# Mutating a nanobody against an Hsp20/alpha crystallin family protein

Target: MRDIFDFFREMDRIFKDDFFTFDESISPRTDVHDHEDKYIVTFELPGVTKDDIDLNIYDNTIEVTAKREVKDYAKNRYSKESLSYHKVVRLPEEIDADNVKATYKNGILEITVPKKTVKKKKVRIDEQ

Starting nanobody, numbered sequentially along the chain: QVQLQESGGGLVQTGGSLRLSCKASGRTSGLYAMAWSRQAPGKQREFVASIKVATGKAYYSGSVKGRFTVSRDNAKETVYLQMNDLKPEDSAVYYCAAEDDVVVLNSVDGYAYWGRGTQVTVSS

Backbone model:
């Protein structure tokens, strides 16, 4: 259900009202898929490259930032940020931060986050 | 394909300093991040520090923040770990890692390329 108009509305807001306050980041469209043993989290981050993306995990919380500078090559006098994303996602079940995988492709950052392993005792219920 | 070689480990007294180096070779263009981890005997590998290749932004574990500094010399494709105010708890094999895709910057999990490690021993 990604809506291209939502993306353009956010960009339009940045250019119309908040150019002088464009430190404020866009909250990227985010999906969390909750599986038995893992989460799959996606962030829509169009318009950046992998080098612009910072991904951090603190406890059970994922933090993503992405900034793209626009350099005025002809003036060479300063650079401006033209696109900035920031999102924080807290995952409800404890996660195993030691086995997280991420890929960035086609403007989407996809993160696979294992849940913390809990030893489950198999109950022998054929007699149950 | 990236090969990593650490150097600079050794024996040092408590309160002393060491500088580790990690030289990257092979297909090093396009690297996203490089990192340091360490593993003491009988302990799990732990994150020490990381650096984004394109920006030089660095991240540190809480146990080393303020004492260790990671830096990169882009011309030599070498990452350094300056370790100051060393403590016996810092004794470990230190490993360098590198990755070309996005990884968690305050962790070393997901890194594809690893060095052989260099031993750091801090005596009391």
């Amino acid at each position: 259900m990604r809506d291209i108009f939502d993306f353009f509305r956010e960009m339009d807001r940045i250019f119309k009202d908040d150019f002088f306050t464009f430190d404020e980041s866009i909250s990227p469209r985010t999906d969390v898929h909750d599986h038995e043993d893992k989460y799959i989290v996606t962030f829509e981050l169009p318009g950046v490259t992998k080098d612009d993306i910072d991904l951090n995990i603190y406890d059970n919380t994922i933090e993503v930032t992405a900034k793209r500078e626009v350099k005025d090559y002809a003036k060479n006098r300063y650079s401006k940020e033209s696109l900035s994303y920031h999102k924080v996602v807290r995952l409800p079940e404890e996660i195993d931060a030691d086995n997280v995988k991420a890929t960035y492709k086609n403007g989407i950052l996809e993160i696979t986050v294992p849940k913390k392993t809990v030893k489950k005792k198999k109950v022998r219920i054929d007699e149950q | 394909q990236v090969q990593l070689q650490e150097s600079g480990g050794g024996l040092v007294q408590t309160g002393g300093s060491l500088r580790l180096s990690c030289k990257a070779s092979g297909r090093t263009s396009g690297l996203y991040a490089m990192a340091w981890s360490r593993q003491a005997p009988g302990k799990q590998r732990e994150f020490v520090a990381s650096i984004k290749v394109a920006t030089g932004k660095a991240y540190y574990s809480g146990s080393v923040k303020g004492r260790f500094t990671v830096s990169r010399d882009n011309a030599k494709e070498t990452v350094y770990l300056q370790m100051n105010d060393l403590k016996p708890e810092d004794s470990a094999v230190y490993y360098c890692a590198a990755e070309d895709d996005v990884v968690v910057l305050n962790s070393v999990d997901g890194y594809a390329y690893w060095g052989r490690g260099t031993q750091v021993t801090v005596s009391s």

All structures and binding effects here are computed, and experiments might show otherwise.

## Ser107Thr and Val108Thr

Together, the CDR3 mutations Ser107Thr and Val108Thr are predicted to strengthen binding. Ser107 only grazes target Ala97, while threonine also brushes target Asp98. Position 108 makes no lasting contact with either side chain. These small differences neither explain the gain nor show which mutation supplies it. This candidate becomes the reference, the design on which further mutations are made.

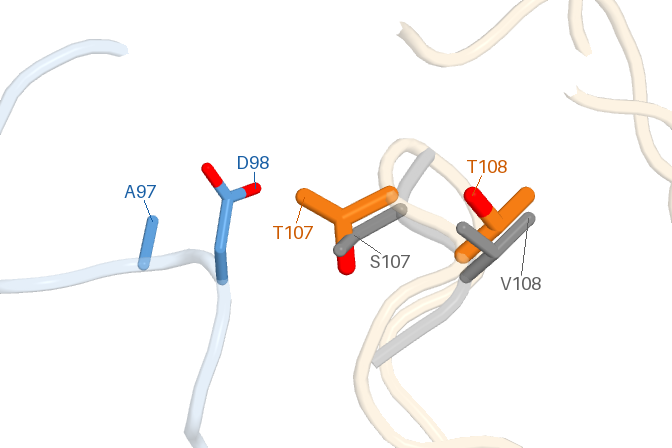
Ser107Thr and Val108Thr near target Ala97 and Asp98, with old side chains gray, new ones orange and target residues blue. Here and below, any dashes link polar atoms that lie close in one sampled model; some don't hold up in repeat predictions, and the text doesn't count them.

## Leu105Ser and Asp109Asn

With Leu105Ser and Asp109Asn in CDR3, predicted affinity decreases sharply. In the reference, Leu105 rests against target Asp54 and forms a backbone-to-backbone hydrogen bond with target Leu55, while Asp109 lies against the like-charged target Asp98. The candidate has no reliable bound structure. Losing leucine's nonpolar bulk may outweigh any relief of repulsion, but the two effects cannot be separated.

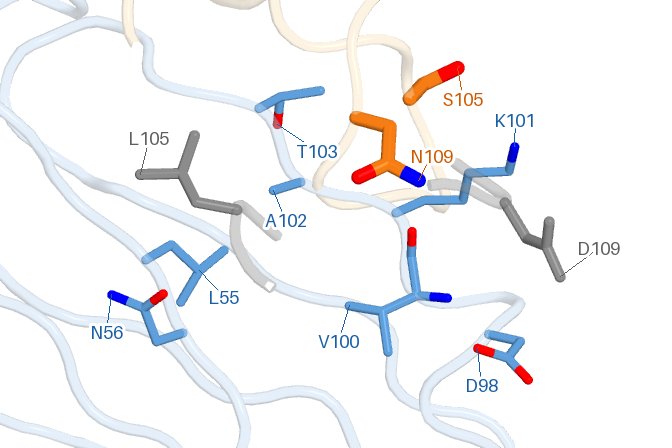
Leu105Ser and Asp109Asn overlaid on the reference pose, near target Leu55, Asn56 and Asp98.

## Asn106Asp

Asn106Asp, also in CDR3, is computed to be strongly unfavorable. Asn106 lies against target Asn56 and hydrogen-bonds to the backbone of target Ile57; with aspartate, the binding mode becomes uncertain. The side chains are nearly the same shape, so the likely problem is a new negative charge near a target strand that already carries Asp54.

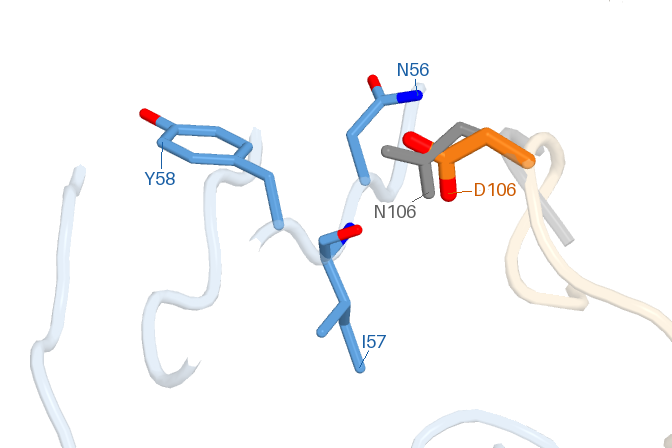
Asn106Asp beside target Asn56, Ile57 and Tyr58.

## Ala54Pro

The CDR2 mutation Ala54Pro is predicted to weaken binding greatly. Ala54 sits against target Asp51, and the proline candidate cannot be placed with confidence. Proline restricts the backbone and removes its amide hydrogen, which may distort the loop.

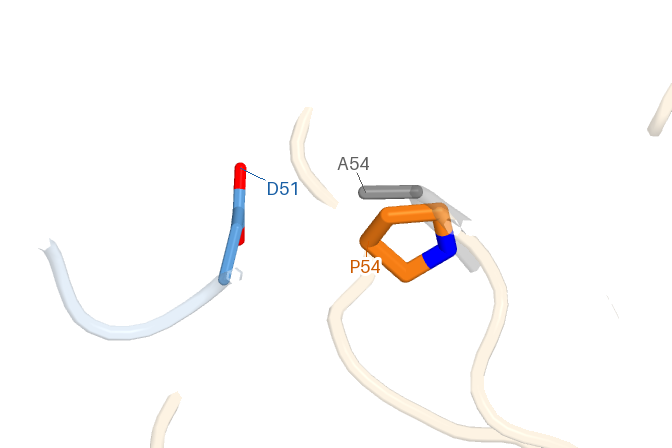
Ala54Pro beside target Asp51.

## Lys52Asn and Thr107Trp

Predicted affinity decreases steeply when Lys52Asn in CDR2 accompanies Thr107Trp in CDR3. Lys52 hydrogen-bonds to the backbone of target Asp51 and Ile53, and both packs against and forms a salt bridge with target Asp54. Thr107 merely skims the target. No dependable complex emerges. Asparagine lacks lysine's reach and charge, a plausible cause, although the bulky tryptophan could also interfere.

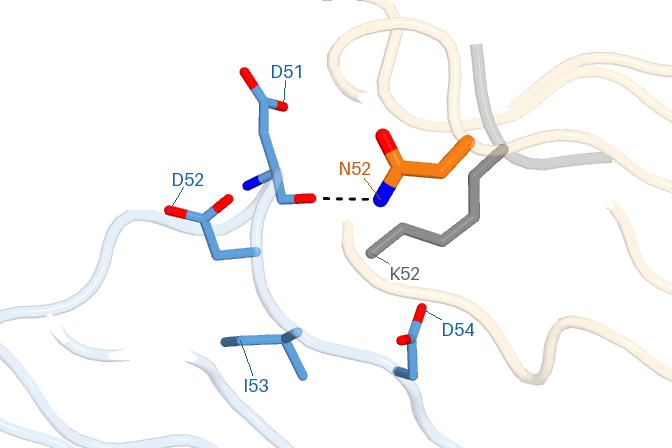
Lys52Asn beside target Asp51, Ile53 and Asp54.

## Thr55Ser

Thr55Ser in CDR2 is computed to be favorable. Threonine makes glancing contact with target Asp51, whereas serine, lacking its methyl group, has no persistent partner. The contacts do not account for the gain. Ser55 joins Thr107 and Thr108 in the reference.

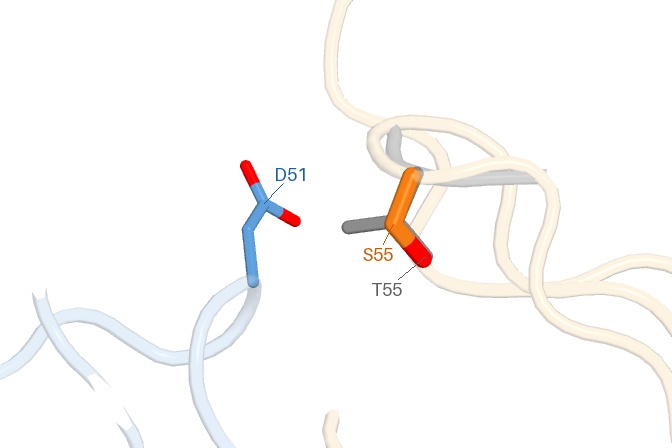
Thr55Ser near target Asp51.

## Leu105Pro

Leu105Pro in CDR3 is predicted to weaken binding. Leucine's packing on target Asp54 and its backbone hydrogen bond to target Leu55 give way to a light touch on Leu55, consistent with proline's inability to donate a backbone hydrogen bond.

The effects spread through the binder. Lys52 loses its hydrogen bond to target Asp51 and its packing on target Asp54, and Lys57 loses its salt bridge to that same aspartate. Binder Asp101 gains contacts with target Thr103 and Tyr104, and binder Thr107 bonds to the backbone of target Asp98, but these apparently do not compensate.

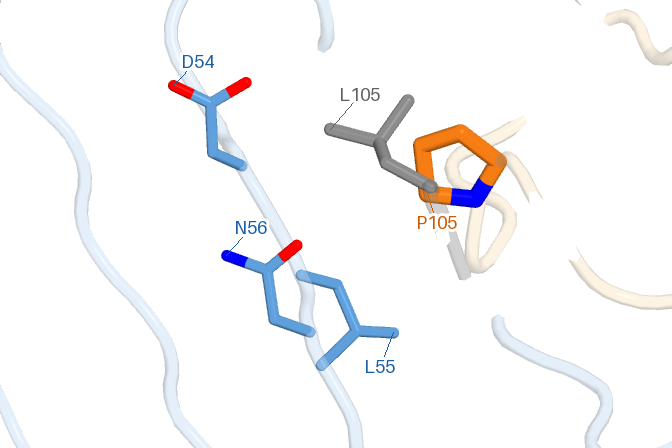
Leu105Pro beside target Asp54, Leu55 and Asn56.

## Tyr59Trp and Asn106Asp

Pairing Tyr59Trp in CDR2 with Asn106Asp in CDR3 is computed to be highly unfavorable. Tyr59 hydrogen-bonds to target Asp54 and leans on target Asn56; tryptophan, which has no hydroxyl, only packs on Asp54. Binder Lys52 also stops packing there. Asp106 keeps asparagine's contacts, so its charge remains a suspect. Since Asn106Asp is already damaging alone, the cost of tryptophan is unclear.

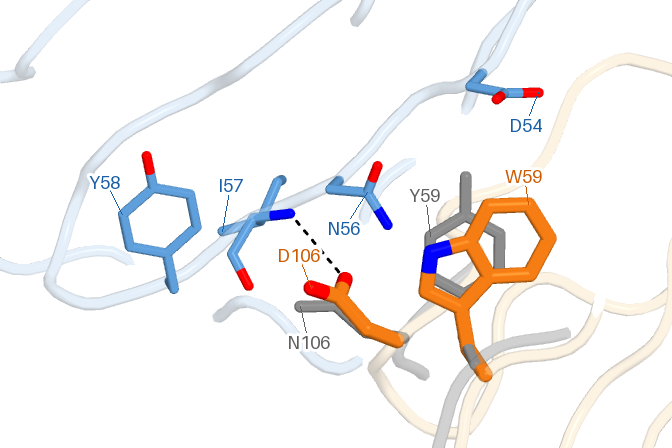
Tyr59Trp and Asn106Asp beside target Asp54, Asn56, Ile57 and Tyr58.

## Val102Met

Predicted affinity decreases with Val102Met in CDR3. Valine nestles among target Lys50, Ile53, Leu55 and Leu109, and methionine loses the Leu55 contact. In the binder's CDR1, Gly30 loses its backbone hydrogen bond to target Lys50, and Tyr32 no longer packs on that lysine. Binder Lys52 also gives up its packing on target Asp54. The longer side chain seems to unsettle its neighbors.

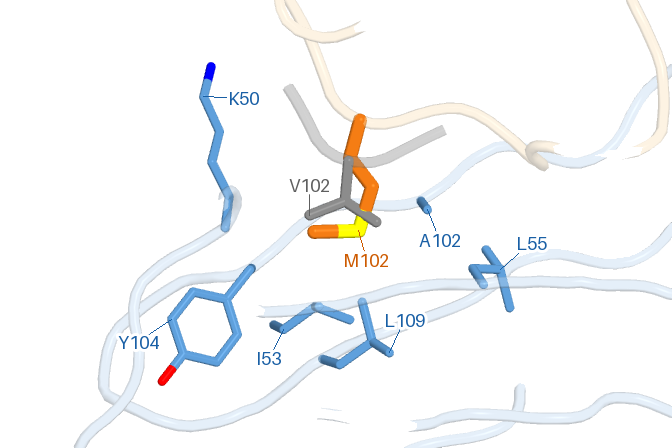
Val102Met among target Lys50, Ile53, Leu55 and Leu109.

## Leu31Asn

Leu31Asn in CDR1 is computed to be unfavorable. Leucine just reaches target Asp51, while asparagine has no stable contact. Binder Asp101 gains a hydrogen bond to the backbone of target Tyr104, and binder Tyr59 loses its packing on target Asn56. Leucine may help support the loop, but the contacts give no clear explanation.

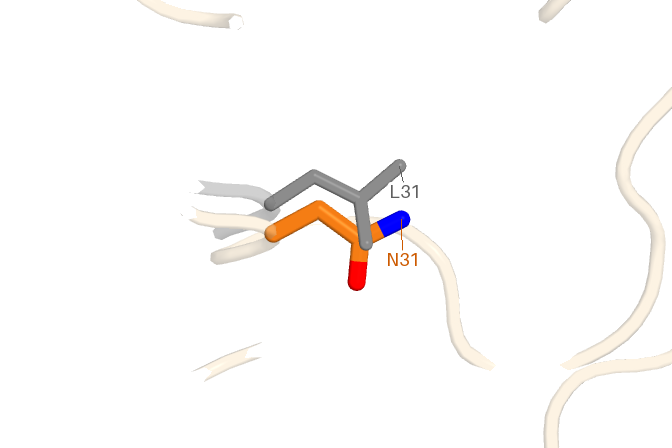
Leu31Asn, with no target residue close enough to be drawn.

## Val102Phe

Val102Phe in CDR3 is predicted to weaken binding markedly. Phenylalanine keeps valine's partners and adds target Ala102, while binder Tyr59 gains packing on target Asp54. However, binder Val104 loses contact with target Asn56 and, as with methionine, the bond from binder Gly30 to target Lys50 disappears. Both replacements suggest a site sized for valine, where extra bulk disturbs the surrounding fit.

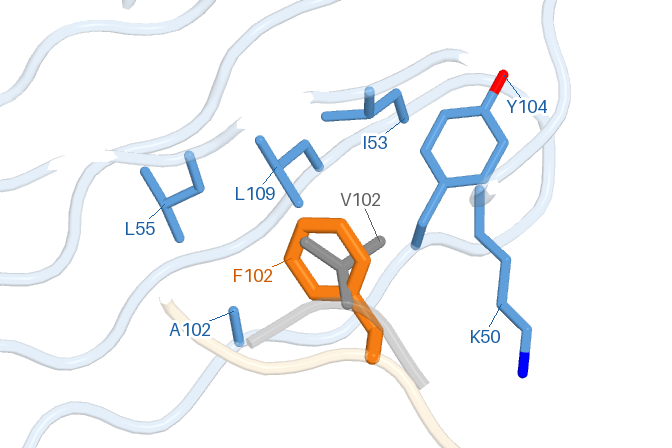
Val102Phe among target Lys50, Ile53, Leu55, Ala102 and Leu109.

## Lys52Tyr and Asp109Gly

For Lys52Tyr in CDR2 with Asp109Gly in CDR3, predicted affinity decreases substantially, and the bound arrangement is unresolved. Tyrosine cannot reproduce lysine's salt bridge to target Asp54. Glycine removes the charge beside target Asp98, but also removes the side chain that packs there and may loosen the loop. Either mutation could contribute.

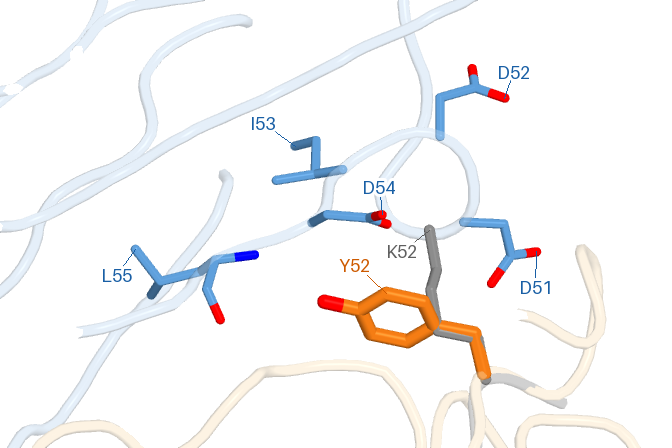
Lys52Tyr overlaid on the reference pose, near target Asp51, Ile53 and Asp54.

## Ser55Thr and Asp109Ala

Ser55Thr in CDR2 and Asp109Ala in CDR3 are together predicted to strengthen binding. Thr55 again grazes target Asp51. Ala109 preserves packing on target Asp98 without placing one negative charge beside another. Binder Asp101 now packs on target Thr103 and hydrogen-bonds to the backbone of target Tyr104, while binder Tyr59 leaves target Asn56.

Restoring Thr55 makes this candidate identical to an earlier, surpassed reference except for Asp109Ala. That comparison credits alanine, probably through relief of repulsion. Both mutations are carried forward.

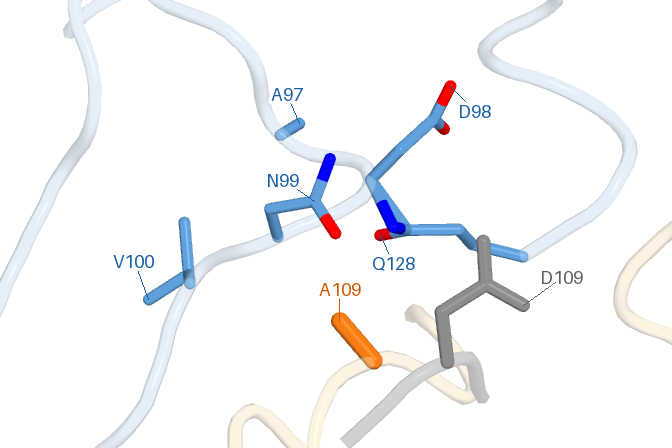
Asp109Ala near target Ala97, Asp98 and Asn99.

## Lys52Val and Lys57Tyr

The CDR2 pair Lys52Val and Lys57Tyr is computed to be very unfavorable. Both lysines form salt bridges with target Asp54, and Lys52 also bonds to the target backbone. With neutral replacements, no convincing complex is obtained. Every candidate lacking Lys52 fares badly, which suggests that its charge and reach matter, though each carries a second mutation.

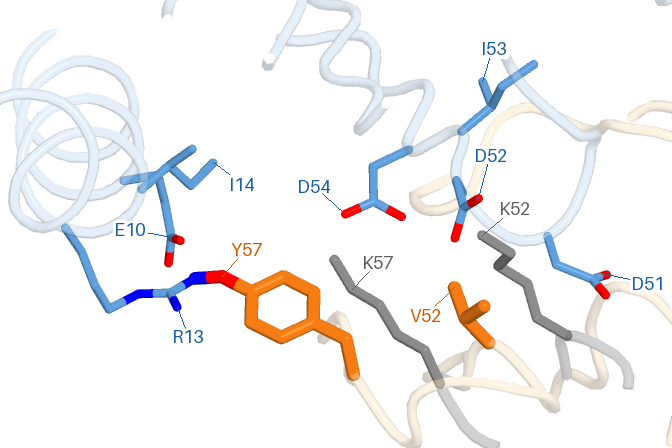
Lys52Val and Lys57Tyr near target Asp51, Ile53 and Asp54.

## Leu105Tyr

Leu105Tyr in CDR3 is predicted to weaken binding severely, leaving no trustworthy pose. Unlike proline, tyrosine can in principle retain leucine's backbone hydrogen bond to target Leu55. The side chain therefore seems to matter too: a large, rigid ring may not fit where leucine meets target Asp54.

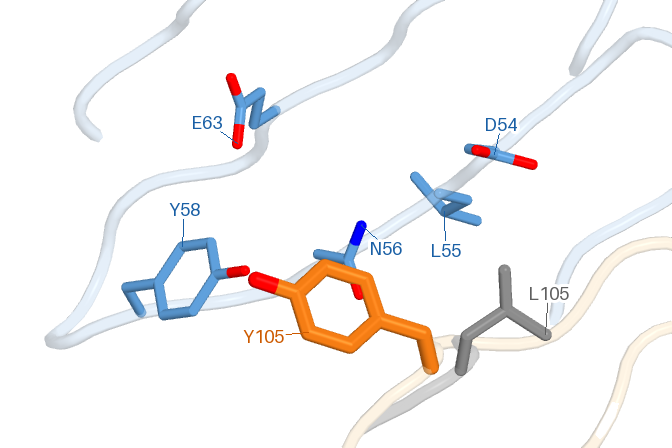
Leu105Tyr overlaid on the reference pose, near target Asp54, Leu55 and Asn56.

## Gly30Arg and Val104Ile

Combining Gly30Arg in CDR1 with Val104Ile in CDR3, predicted affinity decreases greatly. Arg30 keeps glycine's backbone hydrogen bond to target Lys50, and Ile104 keeps valine's packing on target Leu55, Asn56, Ile57 and Val100. The contacts leave the loss unexplained. Arginine might repel target Lys50 or strain a backbone suited to glycine, but neither mutation is tested alone.

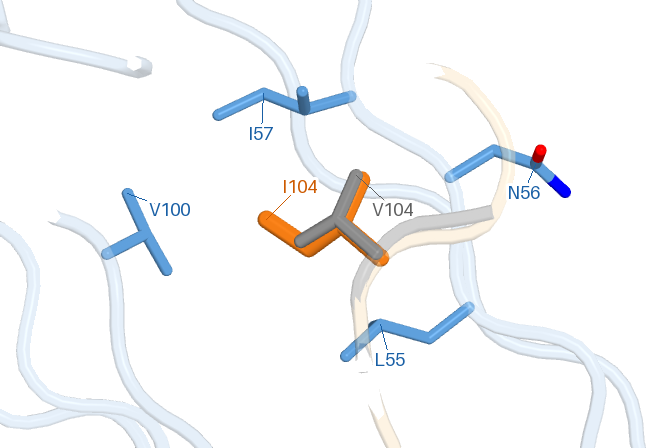
Val104Ile beside target Leu55, Asn56, Ile57 and Val100.

## Val104Phe

Val104Phe in CDR3 is computed to be favorable. Phenylalanine retains all of valine's partners and extends to target Ile62 and Ile111. The ring appears to fill hydrophobic space that neither valine nor isoleucine reaches. Thus the substitution that is costly at binder position 102 helps at 104, presumably because this site has room for it. The mutation is kept.

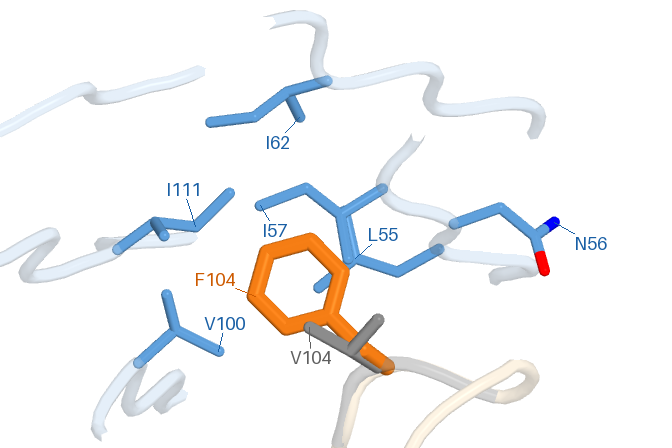
Val104Phe among target Leu55, Asn56, Ile57, Ile62, Val100 and Ile111.

## What the predictions favor against this target

The best design carries Val104Phe, Ser107Thr, Val108Thr and Asp109Ala. Its modelled interface is confident, and its predicted binding is much stronger than that of the starting nanobody.

Final sequence: QVQLQESGGGLVQTGGSLRLSCKASGRTSGLYAMAWSRQAPGKQREFVASIKVATGKAYYSGSVKGRFTVSRDNAKETVYLQMNDLKPEDSAVYYCAAEDDVVFLNTTAGYAYWGRGTQVTVSS

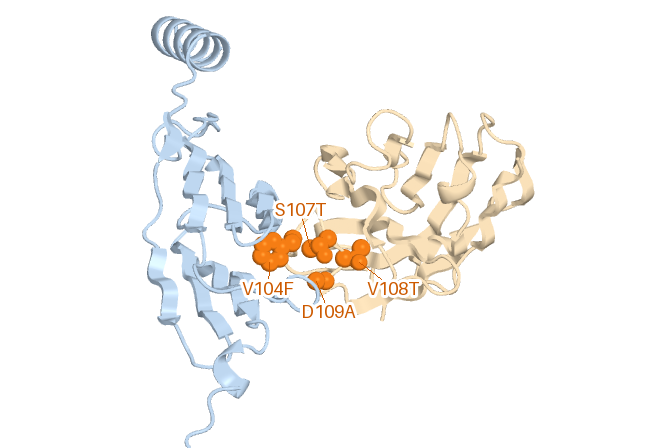
The final complex, with the target pale blue, the binder pale orange and side chains that differ from the start shown as orange spheres.

The predictions favor a CDR3 that follows the target strand around Leu55 and fits nonpolar side chains to the space available. Binder position 102 suits compact valine, while 104 benefits from phenylalanine reaching target Ile62 and Ile111. Leu105 supplies packing and a backbone hydrogen bond, and neutral Asn106 bonds to the backbone of target Ile57.

The target's acidic residues appear to call for positive or neutral partners: binder Lys52, Lys57 and Tyr59 around target Asp54, and binder Ala109 beside target Asp98. Binder Gly30, Tyr32 and Asp100 hold the region around target Lys50, and binder Asp101 reaches target Thr103 and Tyr104.

In the binder, the predictions argue against aspartate at 106 or 109, larger side chains at 102, proline at 54 or 105, tyrosine at 105 and asparagine at 31. Less directly, they also argue against giving up Lys52.